Designing a minibinder against a CMP/dCMP-type deaminase domain

This site on a CMP/dCMP-type deaminase domain-containing protein posed a mixed chemical problem. Nonpolar side chains lay among charged ones, beside strands with exposed backbone, so a binder had to cover greasy surface while accommodating the polar groups around it. All structures and binding outcomes here were computed predictions, and none was measured experimentally.

Target sequence: MEYFRDTESSLSSDWTARFLDIARVVAGWSKDPGHKVGAVLVRPNRTIVSVGYNGFPRGTDDYHQLLNDRDTKLKRTVHAEVNAIITAGEKLDGCTLYVTPLYPCASCAGIIIQSGIRKVVAEMAHDVPDRWAEDFKAAARMFREAGLDVELVRKERV

Starting binder, 70 residues: QDVADELVDKVFDLFLEFLKKAPDKKDVTVRLNFSEAFAAVEDGDDDDAEEAAEEILDDFRRYLNALLNQ

Predicted starting complex, target first:
Amino acid sequence: MEYFRDTESSLSSDWTARFLDIARVVAGWSKDPGHKVGAVLVRPNRTIVSVGYNGFPRGTDDYHQLLNDRDTKLKRTVHAEVNAIITAGEKLDGCTLYVTPLYPCASCAGIIIQSGIRKVVAEMAHDVPDRWAEDFKAAARMFREAGLDVELVRKERV
Amino acid sequence: QDVADELVDKVFDLFLEFLKKAPDKKDVTVRLNFSEAFAAVEDGDDDDAEEAAEEILDDFRRYLNALLNQ
Repeated sequence: MEYFRDTESSLSSDWTARFLDIARVVAGWSKDPGHKVGAVLVRPNRTIVSVGYNGFPRGTDDYHQLLNDRDTKLKRTVHAEVNAIITAGEKLDGCTLYVTPLYPCASCAGIIIQSGIRKVVAEMAHDVPDRWAEDFKAAARMFREAGLDVELVRKERV
Repeated sequence: QDVADELVDKVFDLFLEFLKKAPDKKDVTVRLNFSEAFAAVEDGDDDDAEEAAEEILDDFRRYLNALLNQ
């Protein structure tokens, strides 16, 4: 019972909502024609370390023909979580990663664990494709094994 | 197979079903904290861990169903 609840009852819920709002704004910067993903890294004192969104590597061509070619997009895209971690440029022990609107994939989960991040808050949209569930579950098992604190949040507010 | 892995899989499957069934409820955000749930499962022996996992899963089902039936 205490491990799940509505958002309206706590000040720590208020800060989670604020950082997820920022992650959603950052997601809007993505050029991805499918899911635009945003990530925010936050220190224990609630200051922001970095942000990241999914996209092709900085300085590479990313015009719409390339972004709409599925094989090219899958090969070139750097995930929002990875971009936030790389941009941080500092130790991430004690930081929380906020990500929306997808749960981390298994390869991102590995990078998150190796970075020293100990808490992940993942906001998930209702339109997540079923075919991704097994990869998300693999990531969730990795987080459990590594002892990360993970929260799942339903994306709300149209 | 590991009780904790089964709990992860089942909780995640329930949450994904909830995402599909629960359209725009502007006042609702569901939070699941895996650390608290897993602490209860990890502290028991195998029989106690299975019982704790089933209780957590049943509580989660009831919680999600209540949200869907509002």

In the starting model, the binder's first helix lay across the target's helical and strand surfaces, its short strand hydrogen bonded to target backbone, and its third helix met the target's N-terminal loop. Every substitution below was made in the binder.

Variant 1. E36→D shortened an acidic side chain in the second helix that grazed target E2 and Y3. Against the starting design, it likely tied on binding and was not kept. D36 packed against target Y3, but keeping the same charge at a marginal contact probably changed little.

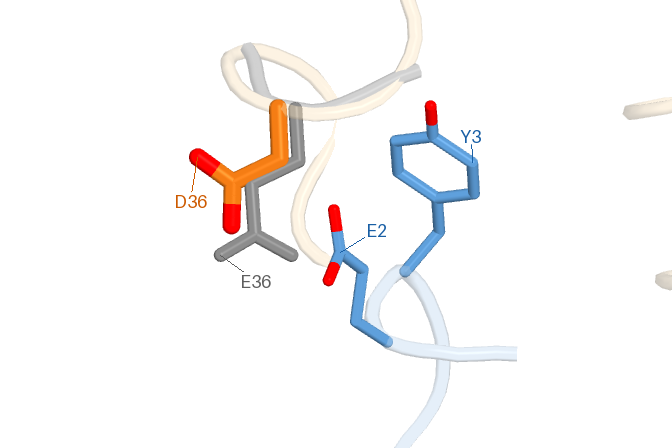
E36→D beside target E2 and Y3, with the old side chain gray, the new one orange and target residues blue. The close-ups each come from a single predicted structure, whose polar contacts are dashed; only those that persist from model to model count as bonds in the text.

Variant 2. F12→M replaced a first-helix ring that lay against target Y103, M124, F136, K137, A140 and L152. Predicted binding was about equivalent, and the starting design stayed. M12 reached only target Y103, K137 and A140, suggesting that a flexible nonpolar chain could serve without reproducing the ring's whole footprint.

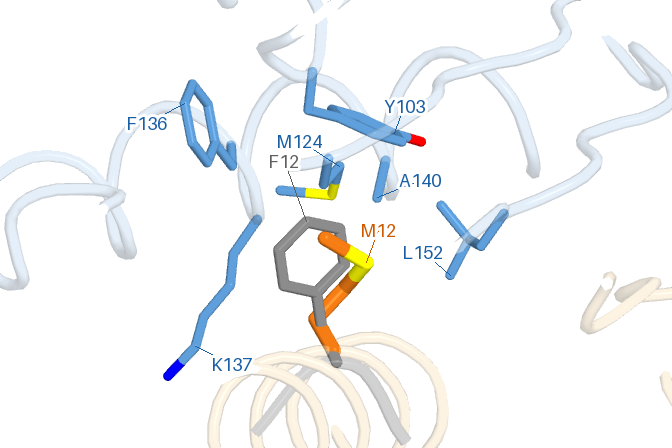
F12→M among target Y103, M124, F136, K137, A140 and L152.

Variant 3. T29→E put a charge at a loop position resting on target T7 and V153. The modelled interaction was essentially unaffected, and T29 was retained. E29 only skimmed the target, while binder L16 moved from target A133 to M124 and binder R31 picked up target V153. Scattered gains and losses may have cancelled.

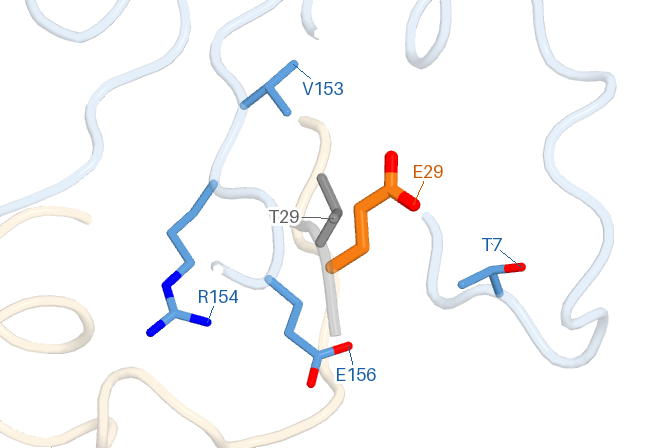
T29→E near target T7, V153, R154 and E156.

Variant 4. F12→W/K20→E enlarged the ring facing target Y103 and F136 and reversed the charge of a first-helix lysine paired with target D130. Against the best design so far, the pair likely lost on binding and was dropped. W12 touched the same residues as F12, whereas E20 gave up the salt bridge and merely brushed target H126. Either charge reversal or added bulk could have been responsible.

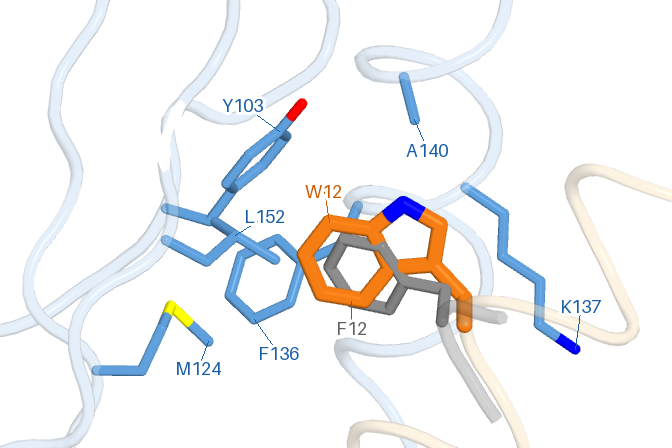
F12→W among target Y103, M124, F136, K137, A140 and L152.

Variant 5. F34→L changed a loop residue that packed against target V150 and L152 and shared a backbone hydrogen bond with V150. Computed binding was comparable to that of the best design so far, so F34 stayed. L34 preserved all these contacts, which apparently did not require an aromatic ring.

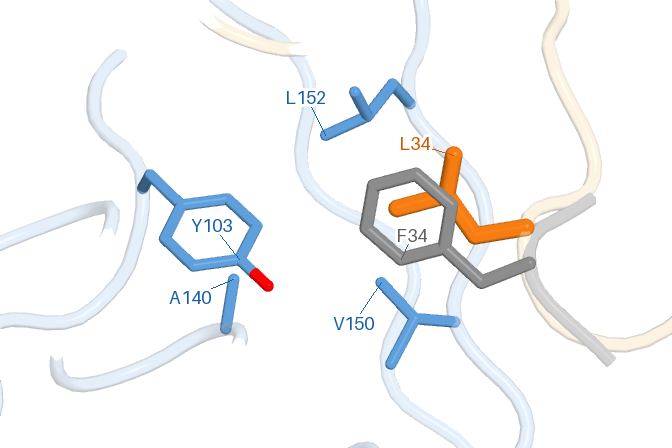
F34→L near target Y103, A140, V150 and L152.

Variant 6. L32→I moved the branch point of a strand residue that touched target F4 and L152 and paired with the L152 backbone. The predicted interaction was largely unchanged, and L32 was kept. I32 held both packing contacts without the hydrogen bond, suggesting that nonpolar coverage mattered more than that particular bond.

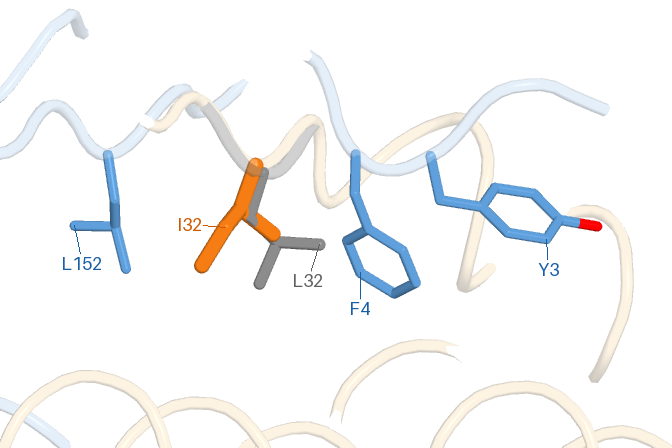
L32→I beside target Y3, F4 and L152.

Variant 7. F12→K introduced a positive charge where the ring met the target patch around Y103, M124 and F136. It likely lost heavily on binding against the best design so far and was discarded. The binder could not be placed reliably, so no new contacts could be read. The cost of burying a charge among nonpolar groups, close to target K137, was a plausible cause.

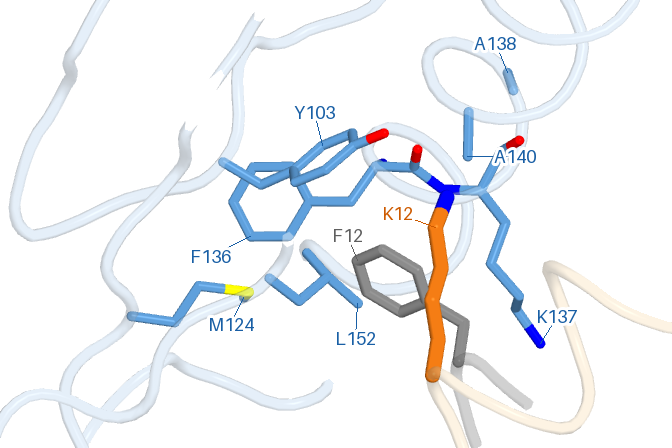
F12→K, overlaid on the earlier design's pose, with target residues including Y103, M124, F136 and K137.

Variant 8. R31→W replaced a strand arginine that formed a salt bridge with target E151, leaned on target T16 and paired with the backbone of target R5. Predicted binding was far weaker than for the best design so far, and R31 stayed. No trustworthy bound arrangement emerged. Tryptophan could not supply the charge, and its rigid bulk may have obstructed backbone pairing.

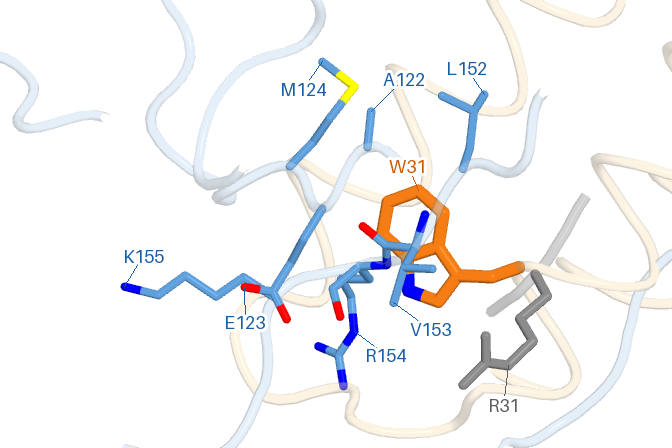
R31→W, overlaid on the earlier design's pose, with target residues including M124, L152, V153 and R154.

Variant 9. E42→W placed a large ring at a second-helix position in slight contact with target R144. The modelled interaction neither clearly benefited nor suffered, and the substitution was left behind. W42 found no consistent partner, so its extra nonpolar surface probably went unused.

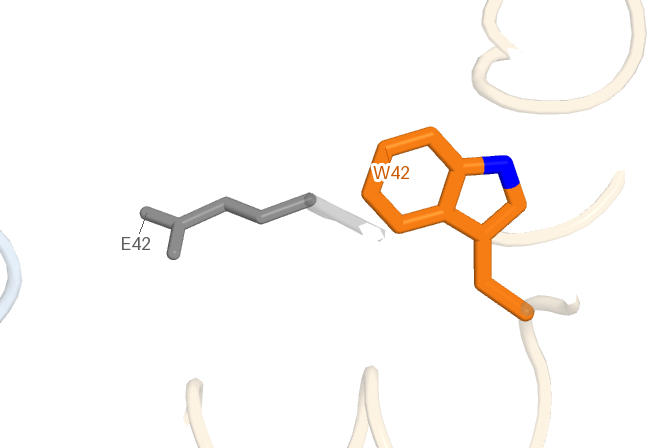
E42→W, with the old binder overlaid on the new pose and no target residue near enough to draw.

Variant 10. F60→T exchanged a third-helix ring resting on target F4 for a small polar side chain. It likely won on binding and became the best design so far. T60 still touched target F4, and binder F34 shifted its packing from target V150 to F4. Binder N33 gained a hydrogen bond to the target V150 backbone, although hydrogen bonds from binder P23 to target R154 and from binder Y63 to the target D6 backbone were lost. Removing bulk may have let the loop settle around target F4.

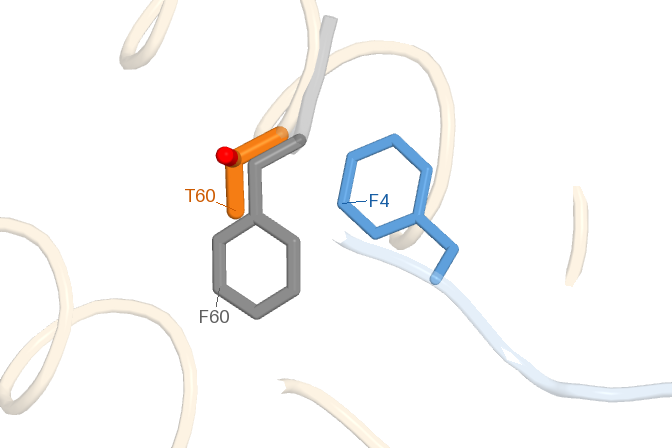
F60→T beside target F4.

Variant 11. F12→M was made again, now alongside T60, where the ring contacted target Y103, M124, F136, K137 and A140. Predicted binding was stronger, and M12 joined T60 in the best design so far. M12 packed against target Y103, F136 and K137, while binder L19 gained a backbone hydrogen bond to target R157 and binder N33 lost its bond to target V150. Methionine's flexibility may have suited the rearranged interface, though the contacts did not clearly explain the difference from variant 2.

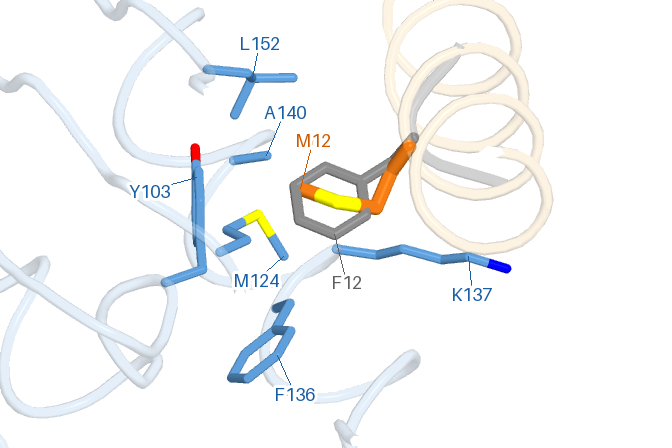
F12→M among target Y103, M124, F136, K137, A140 and L152.

Variant 12. D27→G removed a loop side chain that scarcely reached target T7 and E8. The predicted interaction suffered badly, and D27 was retained. G27 made a backbone hydrogen bond to target E156 and binder R31 gained a salt bridge with target E151, while binder M12 left target F136. These contacts did not account for so large a loss; glycine may have made the loop too mobile.

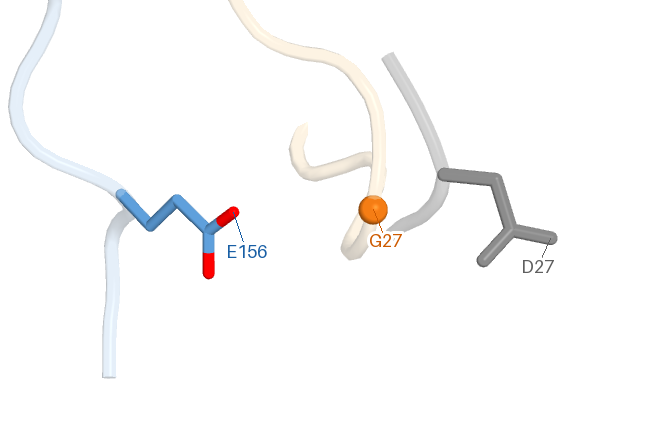
D27→G near target E156.

Variant 13. F34→L was repeated, with the ring now lying against target Y3 and F4. Against the best design so far, it likely lost on binding by a wide margin and was rejected. L34 only grazed target V150, and backbone hydrogen bonds from binder L19 and K20 to target R157 disappeared. Leucine had sufficed against target V150 and L152 in variant 5, but apparently could not replace a ring facing aromatic partners.

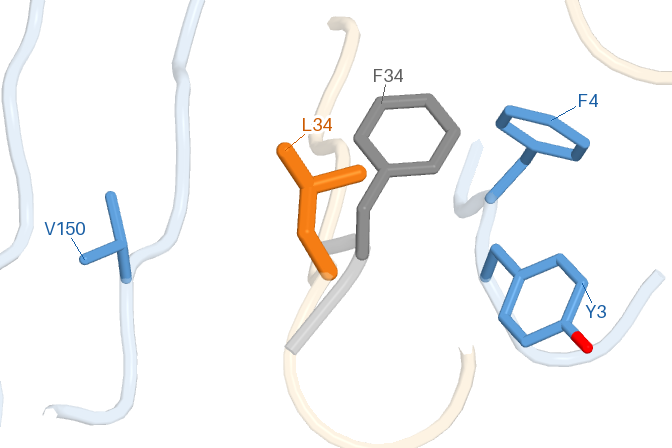
F34→L near target Y3, F4 and V150.

Variant 14. N33→S shortened a loop residue that paired with the target Y3 backbone, hydrogen bonded to target D149 and touched target E151. Computed binding was much weaker than for the best design so far, so N33 stayed. S33 kept the hydrogen bonds but lost the E151 contact, and binder F34 swung from target Y3 and F4 back to V150 and L152. Asparagine may have held the loop in its more favorable arrangement.

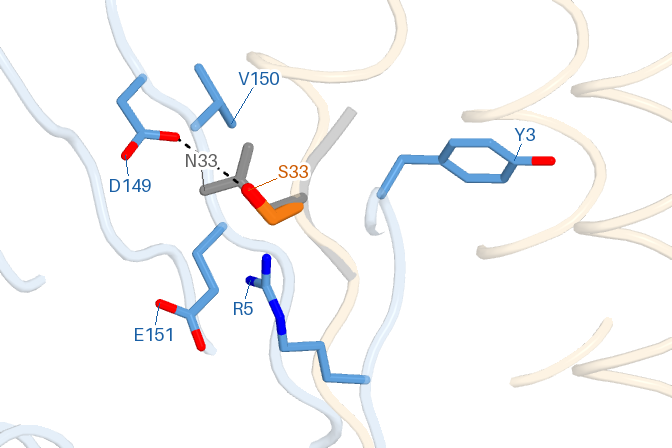
N33→S among target Y3, R5, D149, V150 and E151.

Variant 15. A4→L/I56→V enlarged a first-helix residue touching target R144 and trimmed a third-helix residue touching target Y3. The modelled interaction suffered, and the pair was not carried forward. Both positions kept their partners, but binder F34 again left target Y3 and F4. This variant alone could not assign the loss to either substitution.

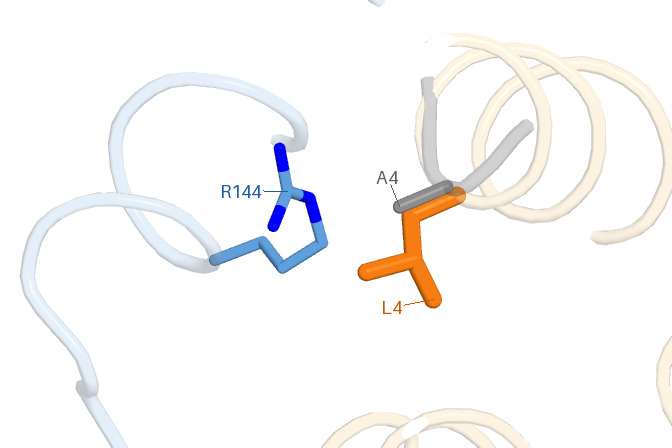
A4→L beside target R144.

Variant 16. L32→D put a carboxylate at the strand position that covered target F4 and paired with the target L152 backbone. It likely fell far behind the best design so far on binding and was dropped. The binder shifted, with D32 pairing with target V150 instead and binder F18 leaving target R154. Given that isoleucine had been tolerated, the position probably needed a nonpolar side chain.

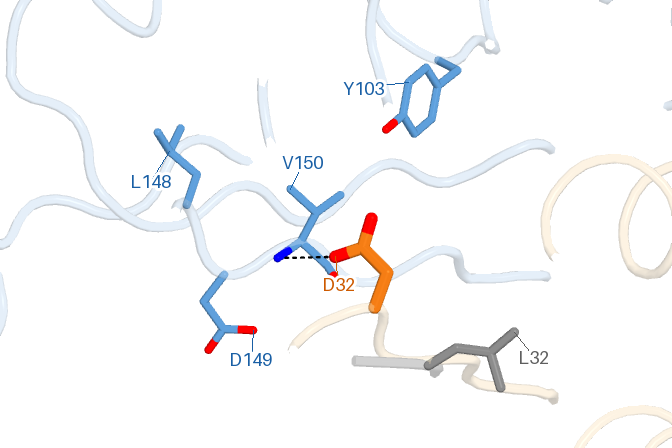
L32→D near target Y103, L148, D149 and V150, with the old binder overlaid on the new pose.

Variant 17. I56→V, on its own, took one carbon from the side chain resting on target Y3. Predicted binding was far weaker than for the best design so far, and I56 was kept. V56 still reached target Y3, yet binder F34 lost target Y3 and F4, as in variant 15. Isoleucine's extra bulk probably supported that aromatic cluster. The milder loss in variant 15 suggested that L4 had partly compensated.

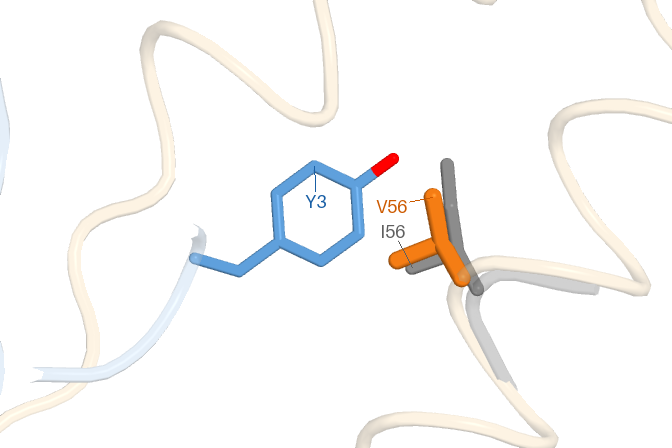
I56→V beside target Y3.

Variant 18. A4→L/S35→T enlarged the alanine facing target R144 and added a methyl to a second-helix serine that hydrogen bonded to the backbone of target L148 and V150. The predicted interaction benefited, and both substitutions were kept. L4 packed against target R144, although binder D5 lost its salt bridge there. T35 kept the bond to target V150 and both packed against and hydrogen bonded to target D149. Fuller packing at either position could have helped, but neither substitution was tested alone.

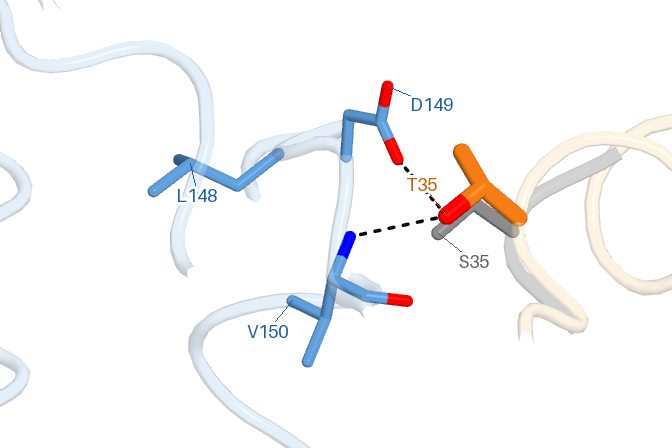
S35→T beside target L148, D149 and V150.

Variant 18 was the best design overall, carrying A4→L/F12→M/S35→T/F60→T. Its predicted binding was far better than that of the start, and its interface was modelled with confidence.

Final sequence: QDVLDELVDKVMDLFLEFLKKAPDKKDVTVRLNFTEAFAAVEDGDDDDAEEAAEEILDDTRRYLNALLNQ

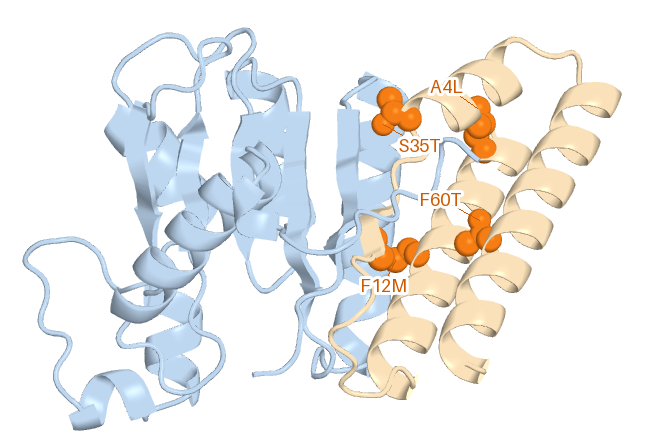
The final complex, with the target pale blue, the binder pale orange and side chains that differ from the start as orange spheres.

Along the binder's first helix, the predictions favored a nonpolar face bordered by complementary charges. Position 12 suited methionine against target Y103 and K137, accepted phenylalanine and fared very poorly as lysine. In the final model, binder F15 and L19 covered target M124 and R154, while binder L4 and V8 lay against target R144. Binder D9, D13 and K20 paired with target R141, K137 and D130, respectively, though these salt bridges were not tested individually.

In the binder's strand and the residues after it, the predictions favored backbone pairing supported by arginine at 31 near target D14 and E151, an aliphatic side chain at 32 and asparagine at 33. Threonine at 35, favored together with L4, offered a hydroxyl near target D149 and V150. Around target Y3 and F4, the preferred binder combination was phenylalanine at 34, isoleucine at 56 and a compact threonine at 60.

The predictions argued against lysine at binder position 12, aspartate at 32, tryptophan at 31 and glycine at 27. Once binder F34 faced the target's aromatic pair, they also disfavored shrinking positions 33, 34 or 56, so a substitution tolerated in one arrangement needed checking again in the next.